Nanobody replacements at the surface of a halobacterial HxlR-family regulator

The nanobody covered a largely helical, acidic surface of the target, an HxlR-family transcriptional regulator from Halobacteria. Every structure and binding effect described here was computed, and none was measured.

Target sequence: MAETPDSATETADSSSPGHDCLCPLGGVMDLLSRRYAMQLVCVVDAIGPARYGDIEATFEEVSSSTLSTRLEELVDAGILSREQYDEIPPRVEYELTETGEELGERLEPLLRWAEEIDETELATGQSKER

Starting nanobody: QVQLQESGGGLVQAGGSLRLSCVASGRISENTLFVWFRQAPGKERKFVAAIYKGLKMYAESVKGRFTISRDNAKNTVHLQMNSLKPEDTAVYYCHSRGRGSPDGYWGKGTQVTVSS

In silico complex, binder last:
Amino acid sequence: MAETPDSATETADSSSPGHDCLCPLGGVMDLLSRRYAMQLVCVVDAIGPARYGDIEATFEEVSSSTLSTRLEELVDAGILSREQYDEIPPRVEYELTETGEELGERLEPLLRWAEEIDETELATGQSKER
Amino acid sequence: QVQLQESGGGLVQAGGSLRLSCVASGRISENTLFVWFRQAPGKERKFVAAIYKGLKMYAESVKGRFTISRDNAKNTVHLQMNSLKPEDTAVYYCHSRGRGSPDGYWGKGTQVTVSS
Repeated sequence: MAETPDSATETADSSSPGHDCLCPLGGVMDLLSRRYAMQLVCVVDAIGPARYGDIEATFEEVSSSTLSTRLEELVDAGILSREQYDEIPPRVEYELTETGEELGERLEPLLRWAEEIDETELATGQSKER
Repeated sequence: QVQLQESGGGLVQAGGSLRLSCVASGRISENTLFVWFRQAPGKERKFVAAIYKGLKMYAESVKGRFTISRDNAKNTVHLQMNSLKPEDTAVYYCHSRGRGSPDGYWGKGTQVTVSS
């Protein structure tokens, strides 16, 4: 909530350029928060080097433009590398970079913890603790 | 090499539940991607759900009704299917993929039939 008049300093800006919020999403965190970004890192970690069609097979309900945009963003951020081989037709493959591999390693504990939370919630039906 | 065997299919009334299992044998690691696909008669095989480490992904048509899970101790992946509908009728296939095997491995499938 923007706190307008007398708290204007705070309300003028939870969204100010250059200010941190309590949960900043700058840099790599902003990219990972985008739809399918984390899933793409995980799929390429699992099956790379992989062609676009191999990756698309896991993302049935994603438009080609959305998937291509996400892949391009991950390449531009240095998380994935895109290699084109001189074949007919040209073969293009995606693979994690060294930075992407490090990202995957740092995400792994979070992903395991999230799986444990989901299993506990399903078993008890309503638990959201931990 | 990986071998996959599905089980748990059958005939169930609409609104009912089934739990599918896929037991994997052979060379399996924590880095193996598991996917459930389904194929209705005369239709293309379609994505249902996937699990990689802690990440779970679902087709829109099954979100909120199906849950994928993995038991690493038993090399088993489960698909809990609740609130089943006749359109869920299909052969369900377990699929696994890993580095160096981008084509992956497929199970033989298990039939799920949901009657009205």

Residues are numbered sequentially along each chain, without an antibody numbering scheme. The covered surface included target Cys42, Val43, Ala46 and Ile47, bordered by acidic residues such as Asp45, Asp54, Glu108 and Glu115. Each mutant was made from the running best and compared with it.

1. Binder Arg97, in CDR3, was changed to Tyr. The arginine had rested on target Ile47 and formed a salt bridge with target Asp54. The result for predicted binding was a loss relative to the running best. No reliable pose emerged, so the cause was uncertain, but a rigid ring may have fitted poorly where a flexible chain had been.

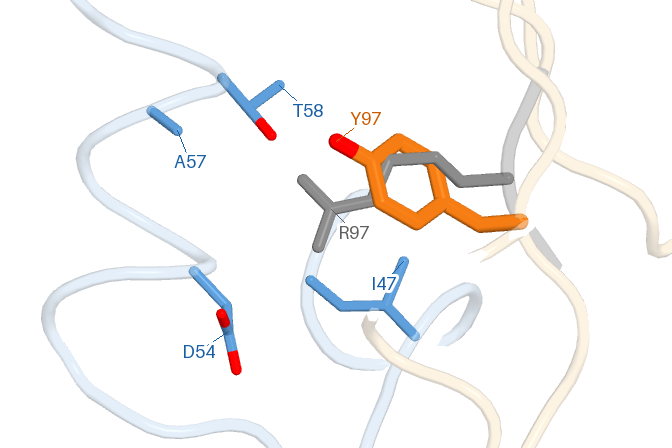
Binder Arg97 to Tyr near target Ile47 and Asp54, with the old side chain gray, the new one orange and target residues blue. The close-ups each come from a single predicted structure, whose polar contacts are dashed; the description keeps to bonds found in a majority of the models.

2. The binder received Ile51 to Asp and Gly54 to Pro in CDR2, and Arg99 to Thr in CDR3. Ile51 had made no lasting contact, and Gly54 had grazed target Arg112 and Glu115. Arg99 had hydrogen-bonded to the backbone of target Asp45 and paired with target Glu95. Modelled association was strongly disfavored, and the complex could not be placed with confidence. Lost arginine contacts or a distorted CDR2 could each have contributed.

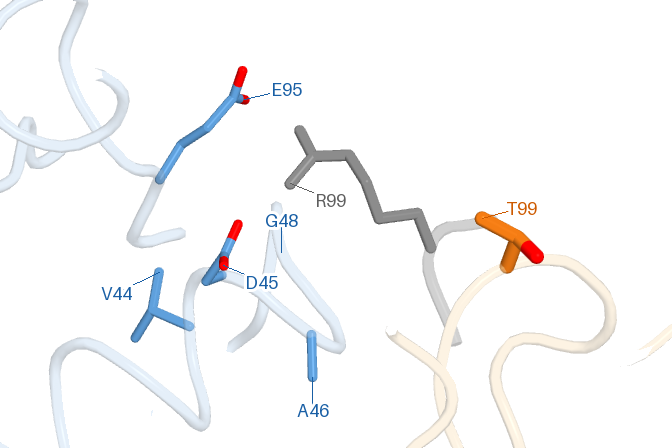
Binder Arg99 to Thr, laid onto the earlier pose, near target Asp45 and Glu95.

3. Binder Pro102, in CDR3, which had lightly touched target Asp54, was changed to Phe. This kept predicted binding about steady, and the replacement was not retained. The ring lay against target Ala50, and binder Gly100 gained a backbone hydrogen bond to target Gly48, but binder Arg99 lost its salt bridge to target Glu95. These changes may have offset one another.

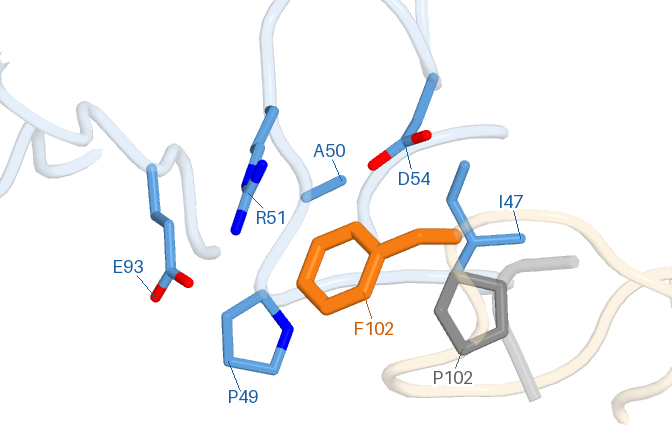
Binder Pro102 to Phe near target Ala50 and Asp54.

4. Binder Leu33 to Phe, in CDR1, was combined with Arg99 to Ser. Leu33 had contacted target Ile47, while Arg99 had engaged target Asp45 and Glu95. The computed effect on binding was strongly unfavorable, with no dependable pose. Serine lacks arginine's reach and charge, a possible explanation, although this mutant alone could not separate the two replacements.

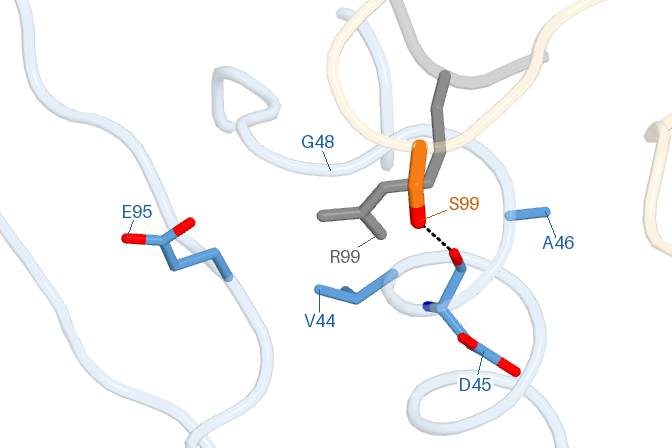
Binder Arg99 to Ser near target Asp45 and Glu95.

5. Binder Lys56, in CDR2, was changed to Tyr. The lysine had lain along target Glu115 and formed a salt bridge with target Glu119. The prediction for binding was a loss relative to the running best. The pose was unresolved, but removing a positive charge beside these glutamates was a plausible cause.

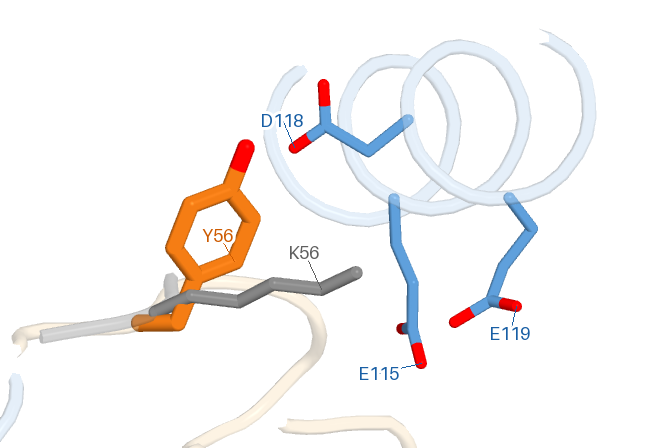
Binder Lys56 to Tyr, laid onto the earlier pose, near target Glu115 and Glu119.

6. Binder Glu30 to Asp and Leu33 to Phe were made together in CDR1. Glu30 had sat near the like charge of target Glu108, and Leu33 against target Ile47. Modelled association was favored, and this mutant became the running best. Asp30 made no persistent contact, while Phe33 covered both target Ala46 and Ile47; binder Arg99 lost its pairing with target Glu95. Reduced repulsion, broader nonpolar packing or both may have helped. Because Phe33 was tolerated here, Arg99 to Ser became the likelier cause of the loss in mutant 4.

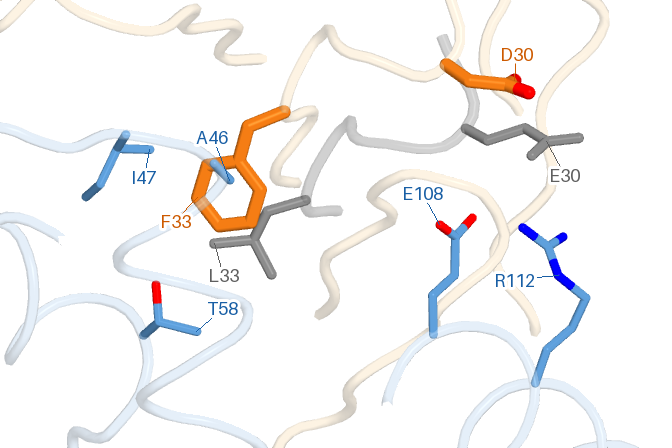
Binder Leu33 to Phe and Glu30 to Asp near target Ala46, Ile47 and Glu108.

7. Binder Gly54 to Tyr was combined with Arg97 to Leu. Gly54 had only skimmed target Arg112 and Glu115, whereas Arg97 had contacted target Ile47 and paired with target Asp54. Together they sharply lowered predicted binding. Tyr54 lay against target Glu108, Leu111 and Arg112, Leu97 kept only the Ile47 contact, and binder Arg99 gained a hydrogen bond to the backbone of target Gly48. The added contacts did not account for the decline, which might have reflected crowding by the ring or the change at position 97.

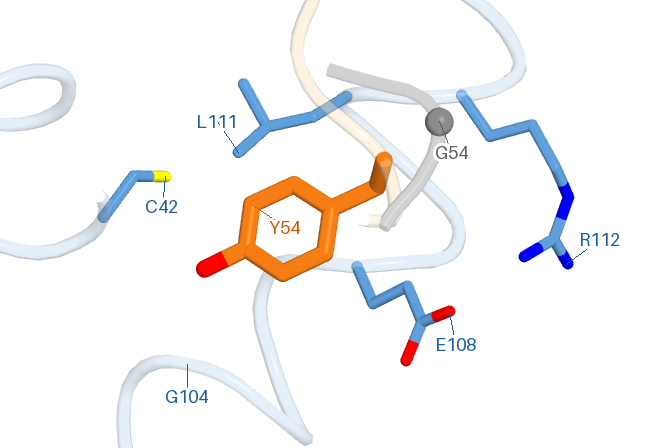
Binder Gly54 to Tyr, with the old binder laid onto the new pose, near target Glu108, Leu111 and Arg112.

8. Binder Gly54, still in marginal contact with target Arg112 and Glu115, was changed to Ala alone. The computed effect on binding was favorable, and the replacement was carried forward. Ala54 nestled against target Leu111 and Arg112 and made a backbone hydrogen bond to target Glu108. The methyl group probably filled a small gap and may also have steadied the loop.

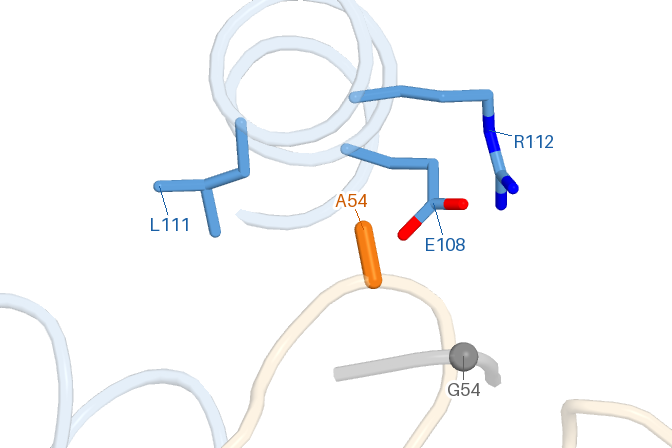
Binder Gly54 to Ala near target Glu108, Leu111 and Arg112.

9. Binder Ala54 to Val was paired with Pro102 to Ser. Ala54 had engaged target Glu108, Leu111 and Arg112, while Pro102 had no regular partner. Predicted binding showed approximate parity with the running best, which was kept. Val54 preserved the packing but not the hydrogen bond to Glu108, and Ser102 stayed free of the target. Position 54 thus appeared to accept a slightly larger nonpolar group without clear benefit.

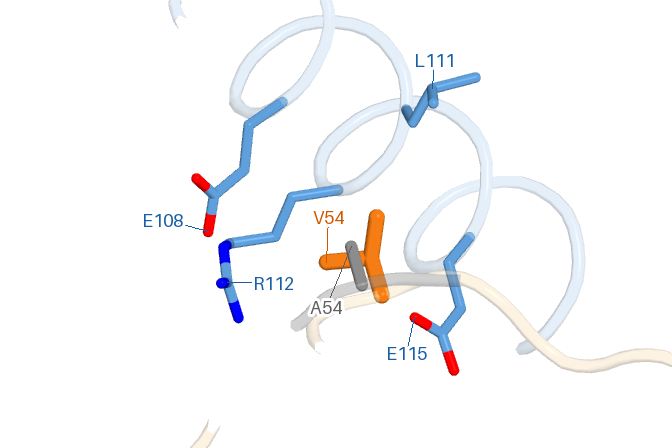
Binder Ala54 to Val near target Glu108, Leu111 and Arg112.

10. The binder received Lys56 to Ala and, in CDR3, Gly98 to Asp and Pro102 to Leu. Lys56 had paired with target Glu115, Gly98 had brushed target Ala46 and Ile47, and Pro102 had lacked stable contacts. Modelled association was strongly disfavored, and no trustworthy pose was found. Removing a positive charge and adding a negative one probably suited the acidic surface poorly, although no replacement was isolated.

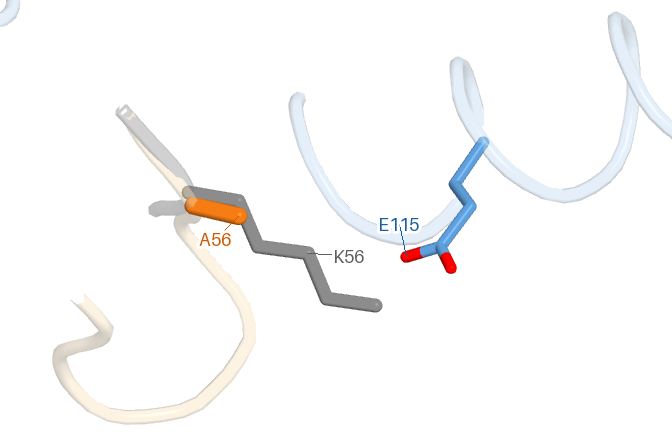
Binder Lys56 to Ala, laid onto the earlier pose, near target Glu115.

11. Binder Tyr52 to Phe and Ala54 to Gly, in CDR2, were combined with Gly100 to Arg in CDR3. Tyr52 had covered target Cys42, Asp45 and Ala46 and hydrogen-bonded to Asp45. Ala54 had engaged target Glu108, Leu111 and Arg112, and Gly100 had made a backbone hydrogen bond to target Gly48. The combination greatly lowered predicted binding. All these hydrogen bonds disappeared, as did the salt bridge from binder Lys56. Phe52 lost Cys42, Gly54 and Arg100 made only glancing contacts, and binder Met57 shifted from target Thr58 and Phe59 to Val43. Reverting Ala54 presumably undid its earlier gain, but the other replacements may have added to the loss.

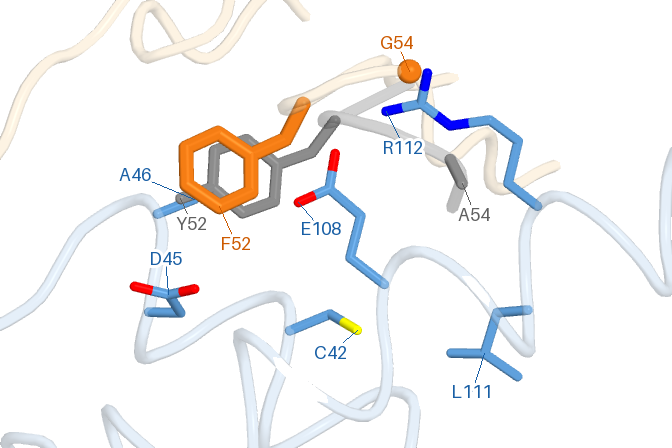
Binder Tyr52 to Phe and Ala54 to Gly near target Cys42, Asp45, Glu108 and Leu111.

12. The binder received Lys56 to Arg, Arg97 to Ser and Gly98 to Ser. Lys56 had paired with target Glu115. Arg97 by now only rested on target Ile47, and Gly98 had grazed target Ala46 and Ile47. The computed effect on binding was favorable, and all three were carried forward. Arg56 kept the salt bridge, and both serines touched the target only lightly. Binder Pro102 now packed against target Ile47 and Ala50, and binder framework Phe37 reached target Ala57. A small residue at 97, unlike Tyr or Leu, may have let CDR3 settle closer, though the gain could not be assigned to one replacement.

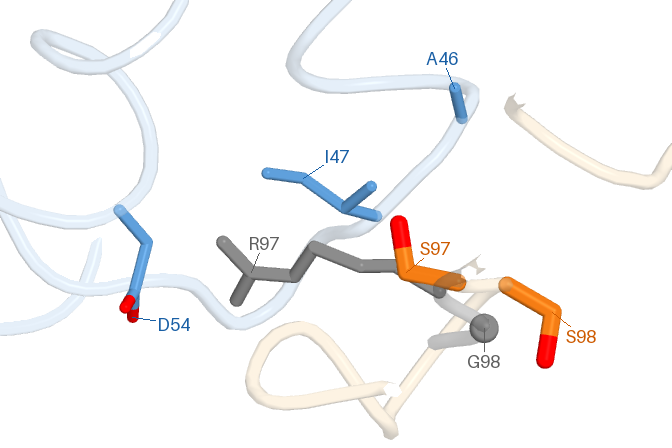
Binder Arg97 to Ser and Gly98 to Ser near target Ala46, Ile47 and Asp54.

13. Binder Phe33 to Lys was combined with Ala59 to Val in CDR2. Phe33 had covered target Val43, Ala46, Ile47 and Thr58, and Ala59 had just reached target Glu61. Predicted binding showed a large loss relative to the running best, and the binder adopted a different pose. Lys33 touched target Ala46 and hydrogen-bonded to the backbone of target Asp45, while Val59 met target Ala57. Placing a charge on a mostly nonpolar patch was the likelier, though unproven, cause.

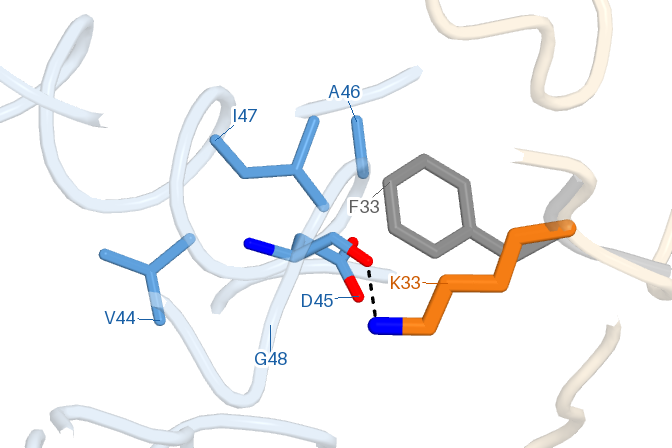
Binder Phe33 to Lys, with the old binder laid onto the new pose, near target Asp45, Ala46 and Ile47.

14. Binder Tyr52 to Lys and Met57 to Tyr were made in CDR2. Tyr52 had covered target Cys42, Asp45 and Ala46, with a hydrogen bond to Asp45, and Met57 had contacted target Gln39, Thr58 and Phe59. Modelled association was strongly disfavored, leaving the pose undetermined. Lysine may have been a poor substitute for the ring despite the nearby acid, or tyrosine too bulky for the methionine's place.

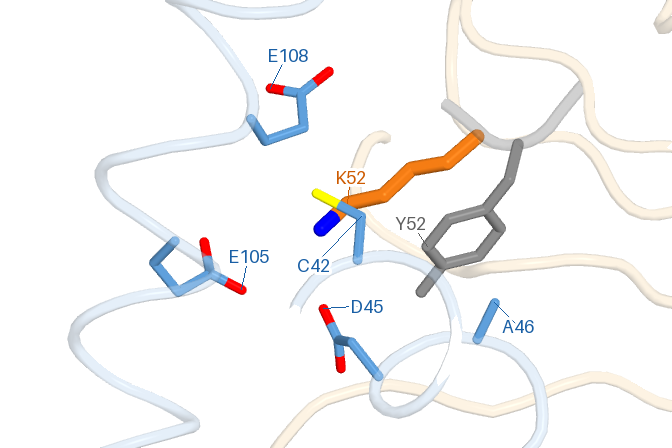
Binder Tyr52 to Lys near target Cys42, Asp45 and Ala46.

15. Binder Arg99 alone was changed to Leu. It had formed salt bridges with target Asp45 and Glu101 and a backbone hydrogen bond with target Ala46. This lowered predicted binding. Leu99 only skimmed target Ile47. Binder Arg56 gained packing against target Glu115, but binder Phe33 lost target Val43 and Thr58, and binder Val35 lost Thr58. Consistent with the Thr and Ser mutants, Arg99 appeared to anchor CDR3 and help seat CDR1.

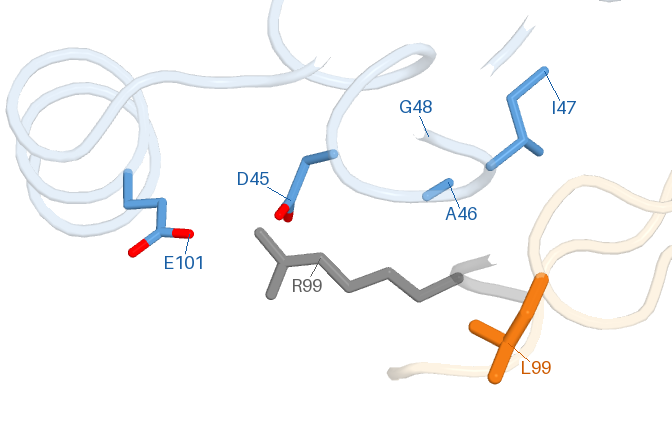
Binder Arg99 to Leu near target Asp45, Ile47 and Glu101.

Mutant 12 was the best design overall, with a confidently modelled interface and predicted binding far above that of the start. It carried Glu30 to Asp, Leu33 to Phe, Gly54 to Ala, Lys56 to Arg, Arg97 to Ser and Gly98 to Ser.

Final sequence: QVQLQESGGGLVQAGGSLRLSCVASGRISDNTFFVWFRQAPGKERKFVAAIYKALRMYAESVKGRFTISRDNAKNTVHLQMNSLKPEDTAVYYCHSSSRGSPDGYWGKGTQVTVSS

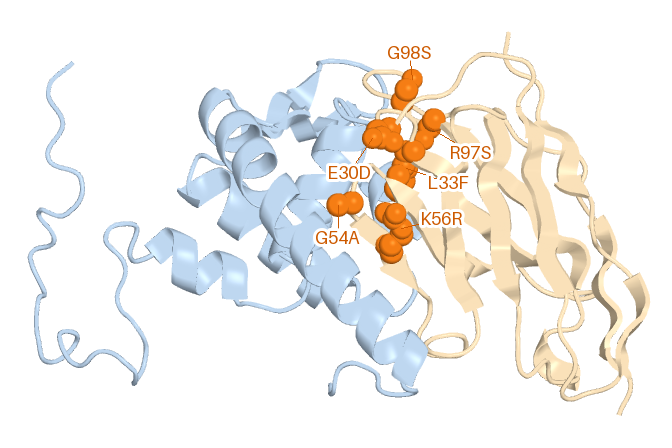
The final complex, with the target pale blue, the binder pale orange and side chains differing from the start as orange spheres.

The predictions favored a binder that covered the target's nonpolar patch and met the surrounding acids with positive charges. On the binder, this meant Phe33 over target Val43, Ala46 and Ile47, Tyr52 bonded to target Asp45, Arg99 reaching target Asp45 and Glu101, and Lys or Arg at 56 facing target Glu115. Binder position 54 favored a small nonpolar residue against target Leu111 and Arg112, Ser was accommodated at 97 and 98, and 102 was permissive. The predictions argued against removing the charge at 56 or 99 and against Tyr at 97. On evidence from combined replacements only, they also disfavored Lys at 33, replacing Tyr52 or Gly100, Pro or Tyr at 54, and an acid at 98.